# Mutating a nanobody against Nitrophorin-7

The target is Nitrophorin-7 from *Rhodnius prolixus*: LPGECSVNVIPKKNLDKAKFFSGTWYETHYLDMDPQATEKFCFSFAPRESGGTVKEALYHFNVDSKVSFYNTGTGPLESNGAKYTAKFNTVDKKGKEIKPADEKYSYTVTVIEAAKQSALIHICLQEDGKDIGDLYSVLNRNKNALPNKKIKKALNKVSLVLTKFVVTKDLDCKYDDKFLSSWQK

The starting nanobody, numbered sequentially along its chain, is: EVQLVESGGGLVQAGGSLRLFCAASGFTVSNATTAWLRQAPGKRREWVALITIEGITSYAKSVKDRFTISRDNAKNTVSLQMNSLKPEDTAIYFCAKNLGLHFSFRGSWGQGTQVTVSS

Predicted complex (target, then binder):
Amino acid sequence: LPGECSVNVIPKKNLDKAKFFSGTWYETHYLDMDPQATEKFCFSFAPRESGGTVKEALYHFNVDSKVSFYNTGTGPLESNGAKYTAKFNTVDKKGKEIKPADEKYSYTVTVIEAAKQSALIHICLQEDGKDIGDLYSVLNRNKNALPNKKIKKALNKVSLVLTKFVVTKDLDCKYDDKFLSSWQK
Amino acid sequence: EVQLVESGGGLVQAGGSLRLFCAASGFTVSNATTAWLRQAPGKRREWVALITIEGITSYAKSVKDRFTISRDNAKNTVSLQMNSLKPEDTAIYFCAKNLGLHFSFRGSWGQGTQVTVSS
Repeated sequence: LPGECSVNVIPKKNLDKAKFFSGTWYETHYLDMDPQATEKFCFSFAPRESGGTVKEALYHFNVDSKVSFYNTGTGPLESNGAKYTAKFNTVDKKGKEIKPADEKYSYTVTVIEAAKQSALIHICLQEDGKDIGDLYSVLNRNKNALPNKKIKKALNKVSLVLTKFVVTKDLDCKYDDKFLSSWQK
Repeated sequence: EVQLVESGGGLVQAGGSLRLFCAASGFTVSNATTAWLRQAPGKRREWVALITIEGITSYAKSVKDRFTISRDNAKNTVSLQMNSLKPEDTAIYFCAKNLGLHFSFRGSWGQGTQVTVSS
């Protein structure tokens, strides 16, 4: 059905949490599972974890509208260590809250695969507990990196082909690395 | 439940003006980025204008300086003033909610209002 998230997205077993929940990840490729989705985004985020809670800063640049979006997200990490559901708020570029989290919305991140410099995640958005959209996101520590063999293998296991993905280095991306590098732990 | 109801469409001659309205319920327009999108026959939906939570506005190049998005927080509405209309502006216009995350305008469409610009 339209808007329903992909089922059976399997979290990575034995994710190295200290490595994943540190630094900044840049999205290098993504596939929005809604074929009607036409807007292009550049995404980067700084996930952190302490005591079973994920706290992260998120930056999106909408390539079409040229508008930057700044958010923070917070939610519990599941016992598997690779999946979390977060509420998010809107902040300014200094991290000051503009709007508190709207309790109607949450997003679920599943880390499917990870290596030193790359990762594959799935993101599902909920409204009032109902799925309203999802995407797969290929991450790298370097903005312009190509997916390695491990990431390509993980994509093949979920029957996804990289040629259907938006390639963010082909977009007129903007990033705000100062926002993400200043994010507290 | 989120609902968006568009109105104000119609037939207008090129060079004319129309004002579209979007009445929102199930959310507060000041708590979300909202946008106008349009879909012409045989084309994909395209965004036209948006207004962020902070009130920042942005426009597609094809409508910049002709269209103005605004919102009325007290009435919980968003509007689109369309001036200097061209035949290529003919489309169904939709009001949509955007969360500012990586997602397109999901599950938050109105029914749309038809705008037809004759030459």

All structures and binding effects described here are predicted by computation, and none has been measured.

## Ile53Leu, Glu54Leu and Asn98Asp

In the binder's CDR2 loop, Ile53 rests on target Thr90 and Glu54 on target Ile98, while Asn98 in CDR3 has no steady partner. The mutant ranks higher and becomes the reference, the design on which further mutations are made and judged.

Leu53 adds contact with target Lys99, Leu54 stays on Ile98, and Asp98 grazes Phe69. Binder Leu101 also reaches target Tyr107. Improved nonpolar packing may explain the gain, but no single mutation can be credited.

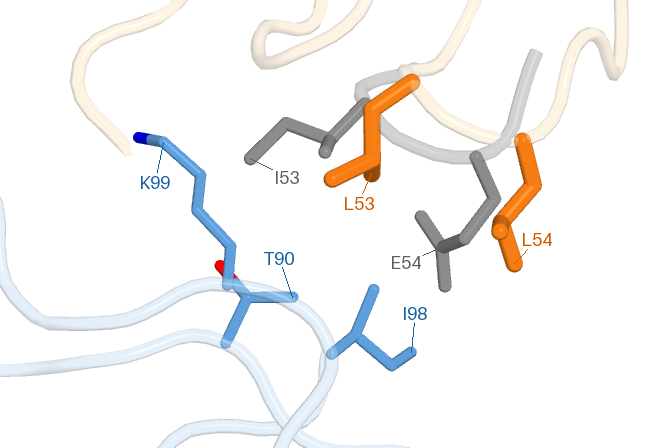
Ile53Leu and Glu54Leu, with old side chains in gray and new ones in orange, beside target Thr90, Ile98 and Lys99 in blue. The close-ups each come from a single predicted structure, whose polar contacts are dashed; the text counts only contacts that most of the models share.

## Asn31Asp, Leu99Pro and Phe105Trp

Asn31 in CDR1 makes a backbone hydrogen bond to target Lys99. In CDR3, Leu99 lies against target Tyr105 and Leu125, and Phe105 against Glu39. Predicted affinity is slightly higher, and this mutant becomes the reference.

Asp31 and Pro99 keep their predecessors' partners, while Trp105 adds a hydrogen bond to target Glu39, which phenylalanine's ring cannot make. Losses elsewhere, including the bond from binder His102 to target Glu27, may limit the benefit.

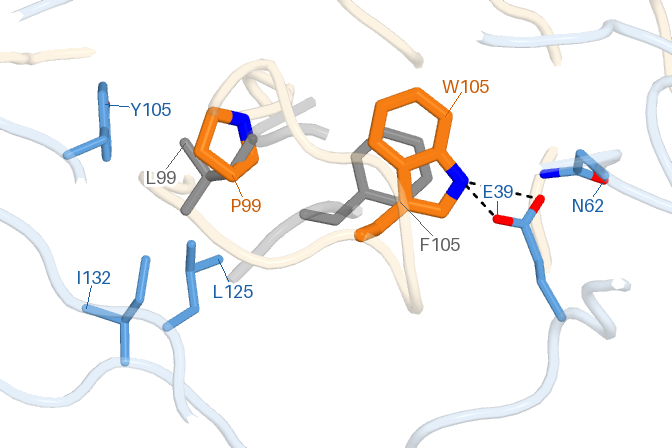
Leu99Pro and Phe105Trp with target Glu39, Tyr105 and Leu125.

## Thr52Leu, Leu53Ser and Leu101Gln

In CDR2, Thr52 brushes target Val67, and Leu53 touches Thr90 and Lys99. Leu101 in CDR3 sits among target His60, Asn71, Phe88 and Tyr107. The combination is predicted to be severely damaging and is dropped.

The mutant cannot be placed reliably on the target, so its contacts are unknown. One plausible cost is a polar amide replacing leucine in a largely aromatic pocket.

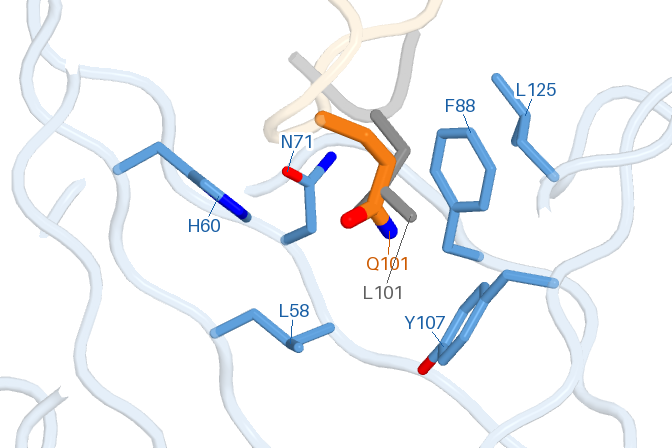
Leu101Gln with target His60, Asn71, Phe88 and Tyr107.

## Gly100Phe, His102Phe and Arg106Lys

All three positions lie in CDR3. The Gly100 backbone bonds to target Asn71, His102 bonds to His60 and Asn62 while touching Phe41 and Phe69, and Arg106 forms a salt bridge with Asp32. The mutant is a poorer predicted binder, so the reference stands.

Both phenylalanines find hydrophobic partners, and Lys106 pairs with target Asp32 and Asp34. The added packing may not repay the lost hydrogen bonds at positions 100 and 102.

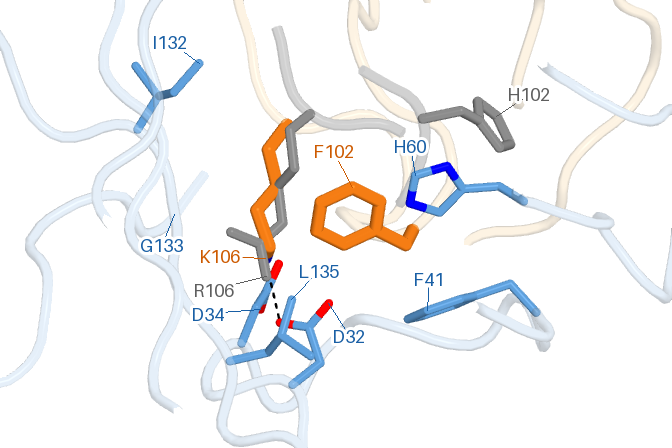
Arg106Lys and His102Phe with target Asp32, Asp34, Phe41 and His60.

## Leu101Pro, His102Phe and Trp105Phe

Binder Leu101 fills the aromatic pocket, His102 bonds to target His60 and Asn62, and Trp105 bonds to Glu39. These replacements are expected to reduce affinity and are not kept.

Pro101 loses target His60 and Tyr107, though it gains Leu58. Phe102 retains the backbone bond to His60, but neither new ring can make a side-chain hydrogen bond. Poorer pocket filling and lost polar contacts could both contribute.

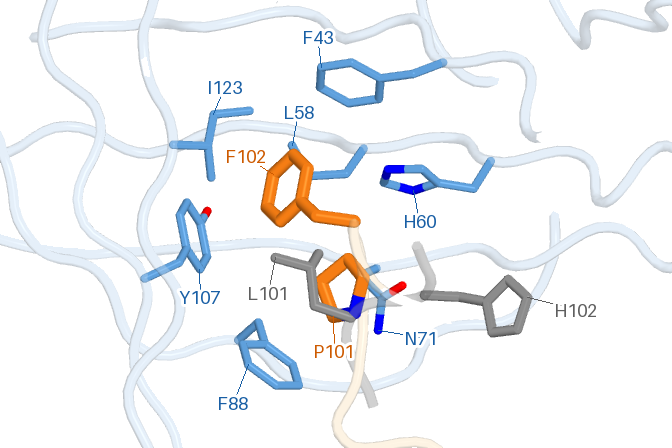
His102Phe and Leu101Pro near target His60, Phe88 and Tyr107, with the old binder laid onto the new pose.

## Pro99Arg, Leu101Gly and His102Phe

Binder Pro99 rests on target Tyr105 and Leu125, while Leu101 and His102 both engage target His60. The mutant ranks far lower and is discarded.

The binder shifts position. Arg99 bonds to target Thr90 and Tyr105, and Phe102 finds nonpolar neighbors, but Gly101 only skims the pocket. Removing the leucine side chain probably costs more than these contacts return.

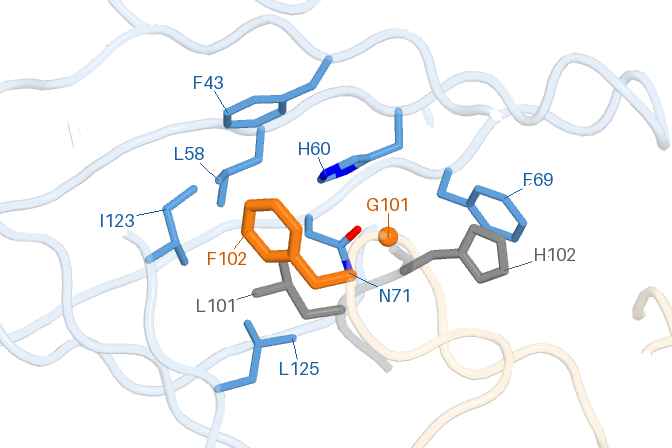
His102Phe and Leu101Gly with target Phe43, Leu58, His60 and Asn71.

## Lys97Tyr, Pro99Tyr and Gly100Leu

In CDR3, Lys97 hydrogen-bonds to target Tyr105, Pro99 leans on the same residue, and Gly100 bonds to target Asn71. Predicted affinity is slightly lower, leaving the reference in place.

Both new tyrosines contact target Tyr105, and Tyr99 hydrogen-bonds to it and to Glu127. Leu100 meets target Phe69 and Thr90 but gives up Asn71. The gains seem nearly to balance the losses.

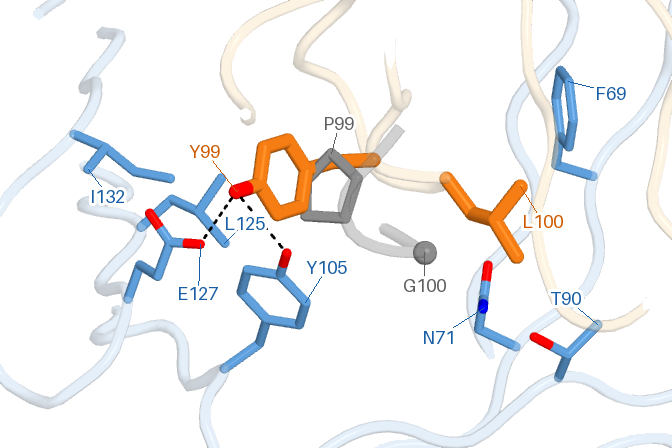
Pro99Tyr and Gly100Leu with target Phe69, Thr90, Tyr105 and Glu127.

## Ser58Tyr, Lys97Val and His102Asn

Each original side chain makes a hydrogen bond: Ser58 in CDR2 to the backbone of target Ser65, Lys97 to target Tyr105, and His102 to target Asn62. The result is a much poorer predicted binder and is set aside.

Tyr58 lies on target Val67, Val97 has no lasting contact, and Asn102 touches Phe41 and His60. All three bonds disappear, a likely reason for the decline.

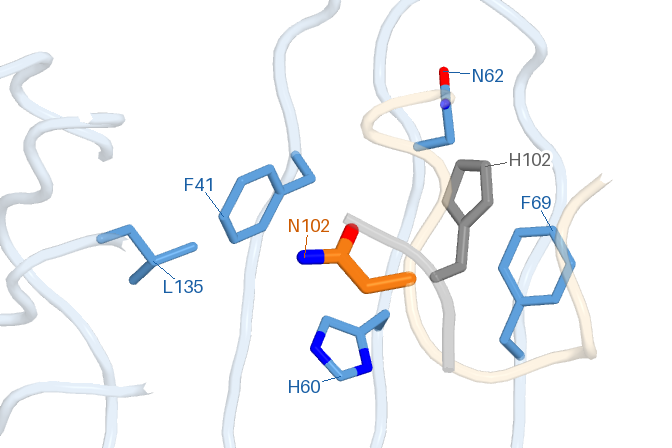
His102Asn with target Phe41, His60, Asn62 and Phe69.

## Pro99Leu, Gly100Trp and Arg106Met

Binder Pro99 touches target Tyr105 and Leu125, Gly100 bonds to Asn71, and Arg106 pairs with Asp32. Together the mutations are expected to reduce affinity greatly, and the reference is retained.

Leu99 keeps only Leu125, and Met106 leaves the aspartate for target Tyr105. Trp100 contacts the pocket that Leu101 uses in the reference. Its bulk may disturb the loop's fit, while nothing replaces the charge pairing with Asp32.

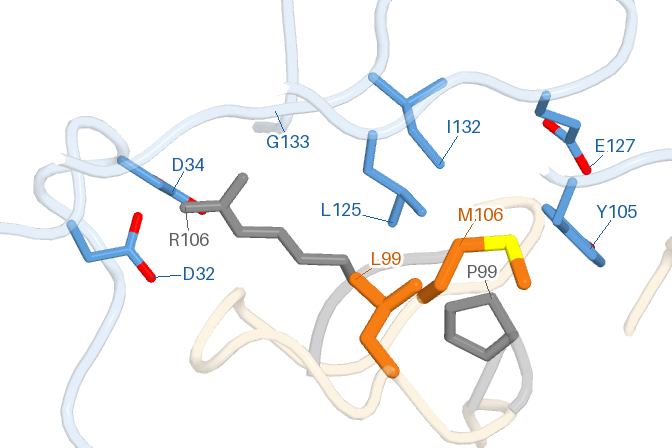
Arg106Met and Pro99Leu with target Asp32, Tyr105 and Leu125.

## Ser58Glu, Leu101Val and His102Gln

Binder Ser58 bonds to target Ser65, Leu101 spans the aromatic pocket, and His102 lies against Phe41 and Phe69. This mutant ranks far lower and goes no further.

Glu58 loses the hydrogen bond, Val101 reaches only target Asn71 and Phe88, and Gln102 moves to Tyr107 and Ile123. Valine may be too short for the pocket, although its effect is not isolated.

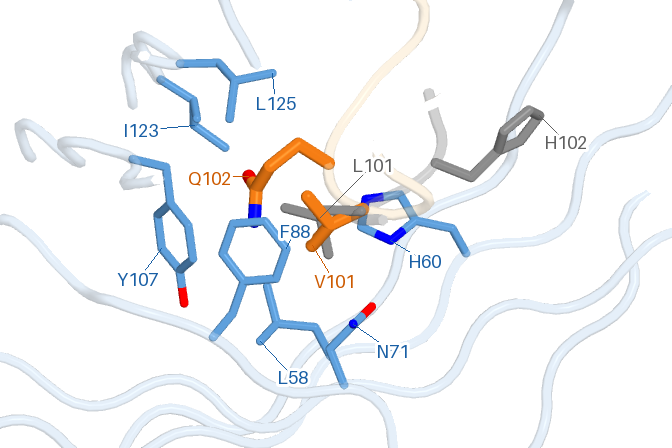
His102Gln and Leu101Val near target His60, Asn71 and Phe88, with the old binder laid onto the new pose.

## Leu53Ile, Leu54Glu and Trp105Phe

These mutations restore three starting residues. Binder Leu53 touches target Thr90 and Lys99, Leu54 touches Ile98, and Trp105 bonds to Glu39. The reversal is predicted to be damaging and is not adopted.

Ile53 and Glu54 make only glancing contacts, and Phe105 meets Glu39 without a hydrogen bond. Binder Lys97 and Arg106 also lose their bonds to target Tyr105 and Asp32, so the cost may lie largely in CDR3.

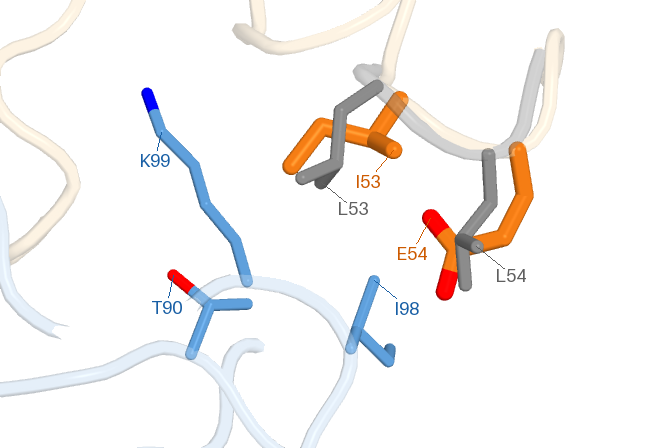
Leu53Ile and Leu54Glu with target Thr90, Ile98 and Lys99.

## Asp31Glu, Phe103Trp and Gly107Phe

Binder Asp31 makes a backbone bond to target Lys99. In CDR3, Phe103 sits on target Leu125 and Leu135, and Gly107 grazes Ile132. Predicted affinity is lower, so the reference stays.

Trp103 touches more of the target, including Phe41, but Glu31 loses the backbone bond and Phe107 finds no steady partner. Binder Arg44, in the framework, also loses hydrogen bonds, suggesting that the larger residues alter how the binder sits.

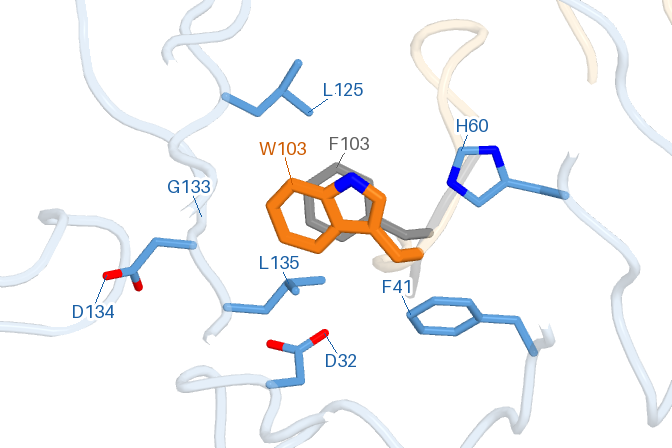
Phe103Trp with target Phe41, Leu125 and Leu135.

## Leu53Ile, Ser104Gly and Arg106Tyr

Binder Leu53 contacts target Thr90 and Lys99. In CDR3, Ser104 and Arg106 both hold target Asp32, by a hydrogen bond and a salt bridge respectively. The set is predicted to be advantageous and becomes the new reference.

Ile53 and Gly104 touch the target only lightly, but CDR3 exchanges partners. Tyr106 bonds to target Glu39, while Trp105 now bonds to Asp32 and lies across Leu125 and Gly133 through Leu135. Binder Phe103 gains target Phe43 and His60. Glycine's flexibility may permit this arrangement, which enlarges aromatic packing while giving both acids a partner.

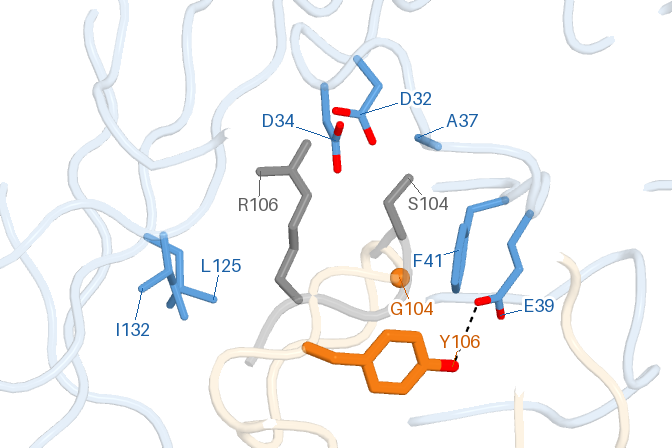
Arg106Tyr and Ser104Gly with target Asp32, Asp34 and Glu39.

## Leu54Glu, Thr57Ile and Gly104Ser

In CDR2, Leu54 rests on target Ile98 and Thr57 has no stable contact. Binder Gly104 brushes target Glu39. The mutations are predicted to be tolerated, with about the same rank, and the reference is unchanged.

Glu54 still touches Ile98, Ile57 remains unengaged, and Ser104 settles against Glu39. Neither leucine at 54 nor glycine at 104 appears essential.

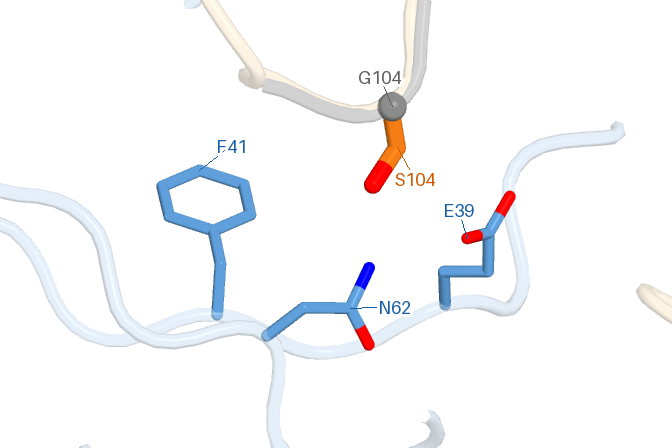
Gly104Ser with target Glu39, Phe41 and Asn62.

## Thr28Pro, Leu54Glu and Phe103Pro

Thr28 in CDR1 lacks a steady partner, Leu54 touches target Ile98, and Phe103 contacts target Phe43, His60, Ile123 and Leu135. Predicted affinity is essentially unchanged, and the reference is kept.

Pro28 stays unengaged and Glu54 only skims Ile98. Pro103 lies against target Phe41, His60, Asn62 and Phe69, and this alternative packing may compensate for the missing aromatic ring.

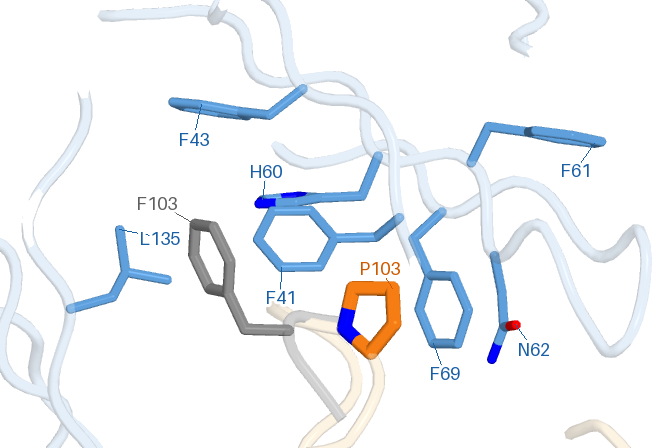
Phe103Pro with target Phe41, Phe43, His60 and Phe69.

## Thr33Phe, Leu101Gln and His102Phe

Thr33 in CDR1 grazes target Phe69, Leu101 occupies the aromatic pocket, and His102 touches target His60 and Phe69. The mutant is a far poorer predicted binder and is dropped.

Phe33 rests on Phe69, Gln101 keeps the pocket contacts except Tyr107, and Phe102 reaches that tyrosine instead. Binder Gly100 loses its bond to target Asn71. Since contacts remain plentiful, the cost may come partly from burying a polar amide.

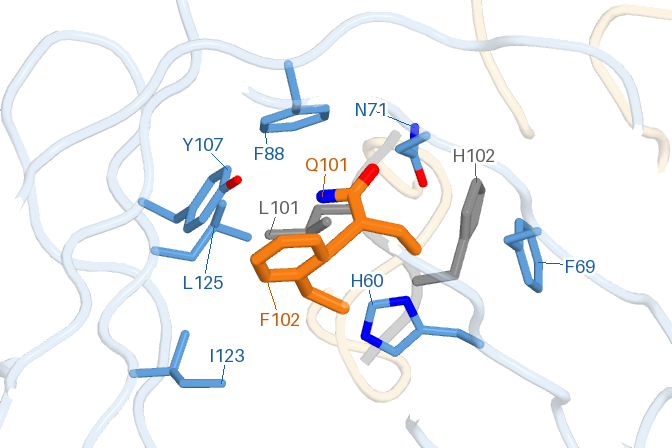
Leu101Gln and His102Phe with target His60, Asn71, Phe88 and Tyr107.

## Ile53Gln, Phe103Leu and Trp105Phe

Binder Ile53 lightly touches target Thr90, Ile98 and Lys99. Phe103 contacts target Phe43, His60, Ile123 and Leu135, and Trp105 bonds to Asp32. The mutant ranks lower and is not carried forward.

Gln53 remains peripheral, Leu103 loses Phe43 and Ile123, and Phe105 preserves the packing but not the hydrogen bond. The two CDR3 changes are the likelier causes.

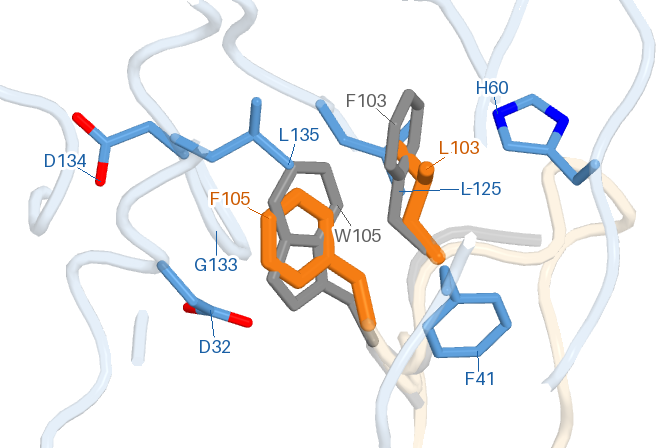
Trp105Phe and Phe103Leu with target Asp32, His60, Leu125 and Leu135.

## Ile53Trp, Trp105Gln and Tyr106Asn

Binder Ile53 skims the surface around target Thr90, while Trp105 and Tyr106 bond to target Asp32 and Glu39 respectively. These mutations are expected to reduce affinity sharply, and the reference stands.

No dependable model of the complex emerges, so contacts cannot explain the result. Loss of both aromatic rings is a plausible cause, though bulk at 53 may contribute.

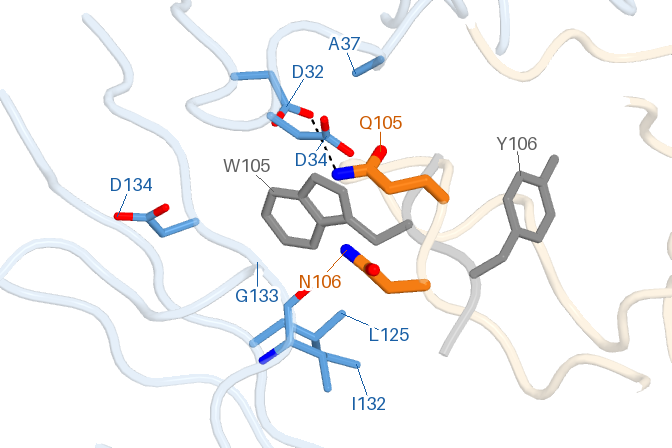
Trp105Gln and Tyr106Asn with target Asp32, Leu125 and Gly133.

## The final design

The best design overall is the reference established by Leu53Ile, Ser104Gly and Arg106Tyr: EVQLVESGGGLVQAGGSLRLFCAASGFTVSDATTAWLRQAPGKRREWVALITILGITSYAKSVKDRFTISRDNAKNTVSLQMNSLKPEDTAIYFCAKDPGLHFGWYGSWGQGTQVTVSS

It ranks far higher than the starting nanobody and carries Asn31Asp, Glu54Leu, Asn98Asp, Leu99Pro, Ser104Gly, Phe105Trp and Arg106Tyr. Position 53 is back to isoleucine.

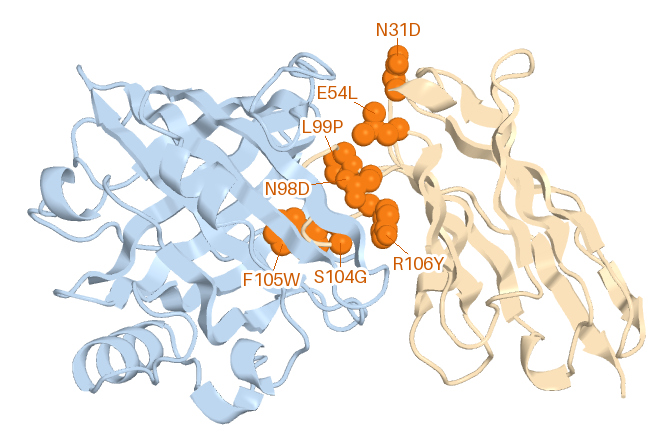
The final complex, with the target in pale blue, the binder in pale orange and side chains that differ from the start as orange spheres.

## What the predictions favor

CDR3 carries the modelled interface, supported by Ser58 and framework residues Arg44, Arg45 and Trp47. Because mutations come in groups, preferences at single positions are inferences.

The predictions favor leucine at binder position 101, filling the pocket of target His60, Asn71, Phe88 and Tyr107. Beside it they favor Gly100, bonding to target Asn71, and His102, against His60 and Phe69. Every mutant that alters any of these three ranks lower. At binder positions 105 and 106, tryptophan and tyrosine combine aromatic packing with hydrogen bonds to target Asp32 and Glu39, next to a small glycine or serine at 104. Position 103 accepts phenylalanine or proline, and positions 28, 54 and 57 appear permissive.

The changes to avoid are polar or shorter side chains at 101, bulk at 100, replacement of His102, and loss of the hydrogen-bonding ring at 105.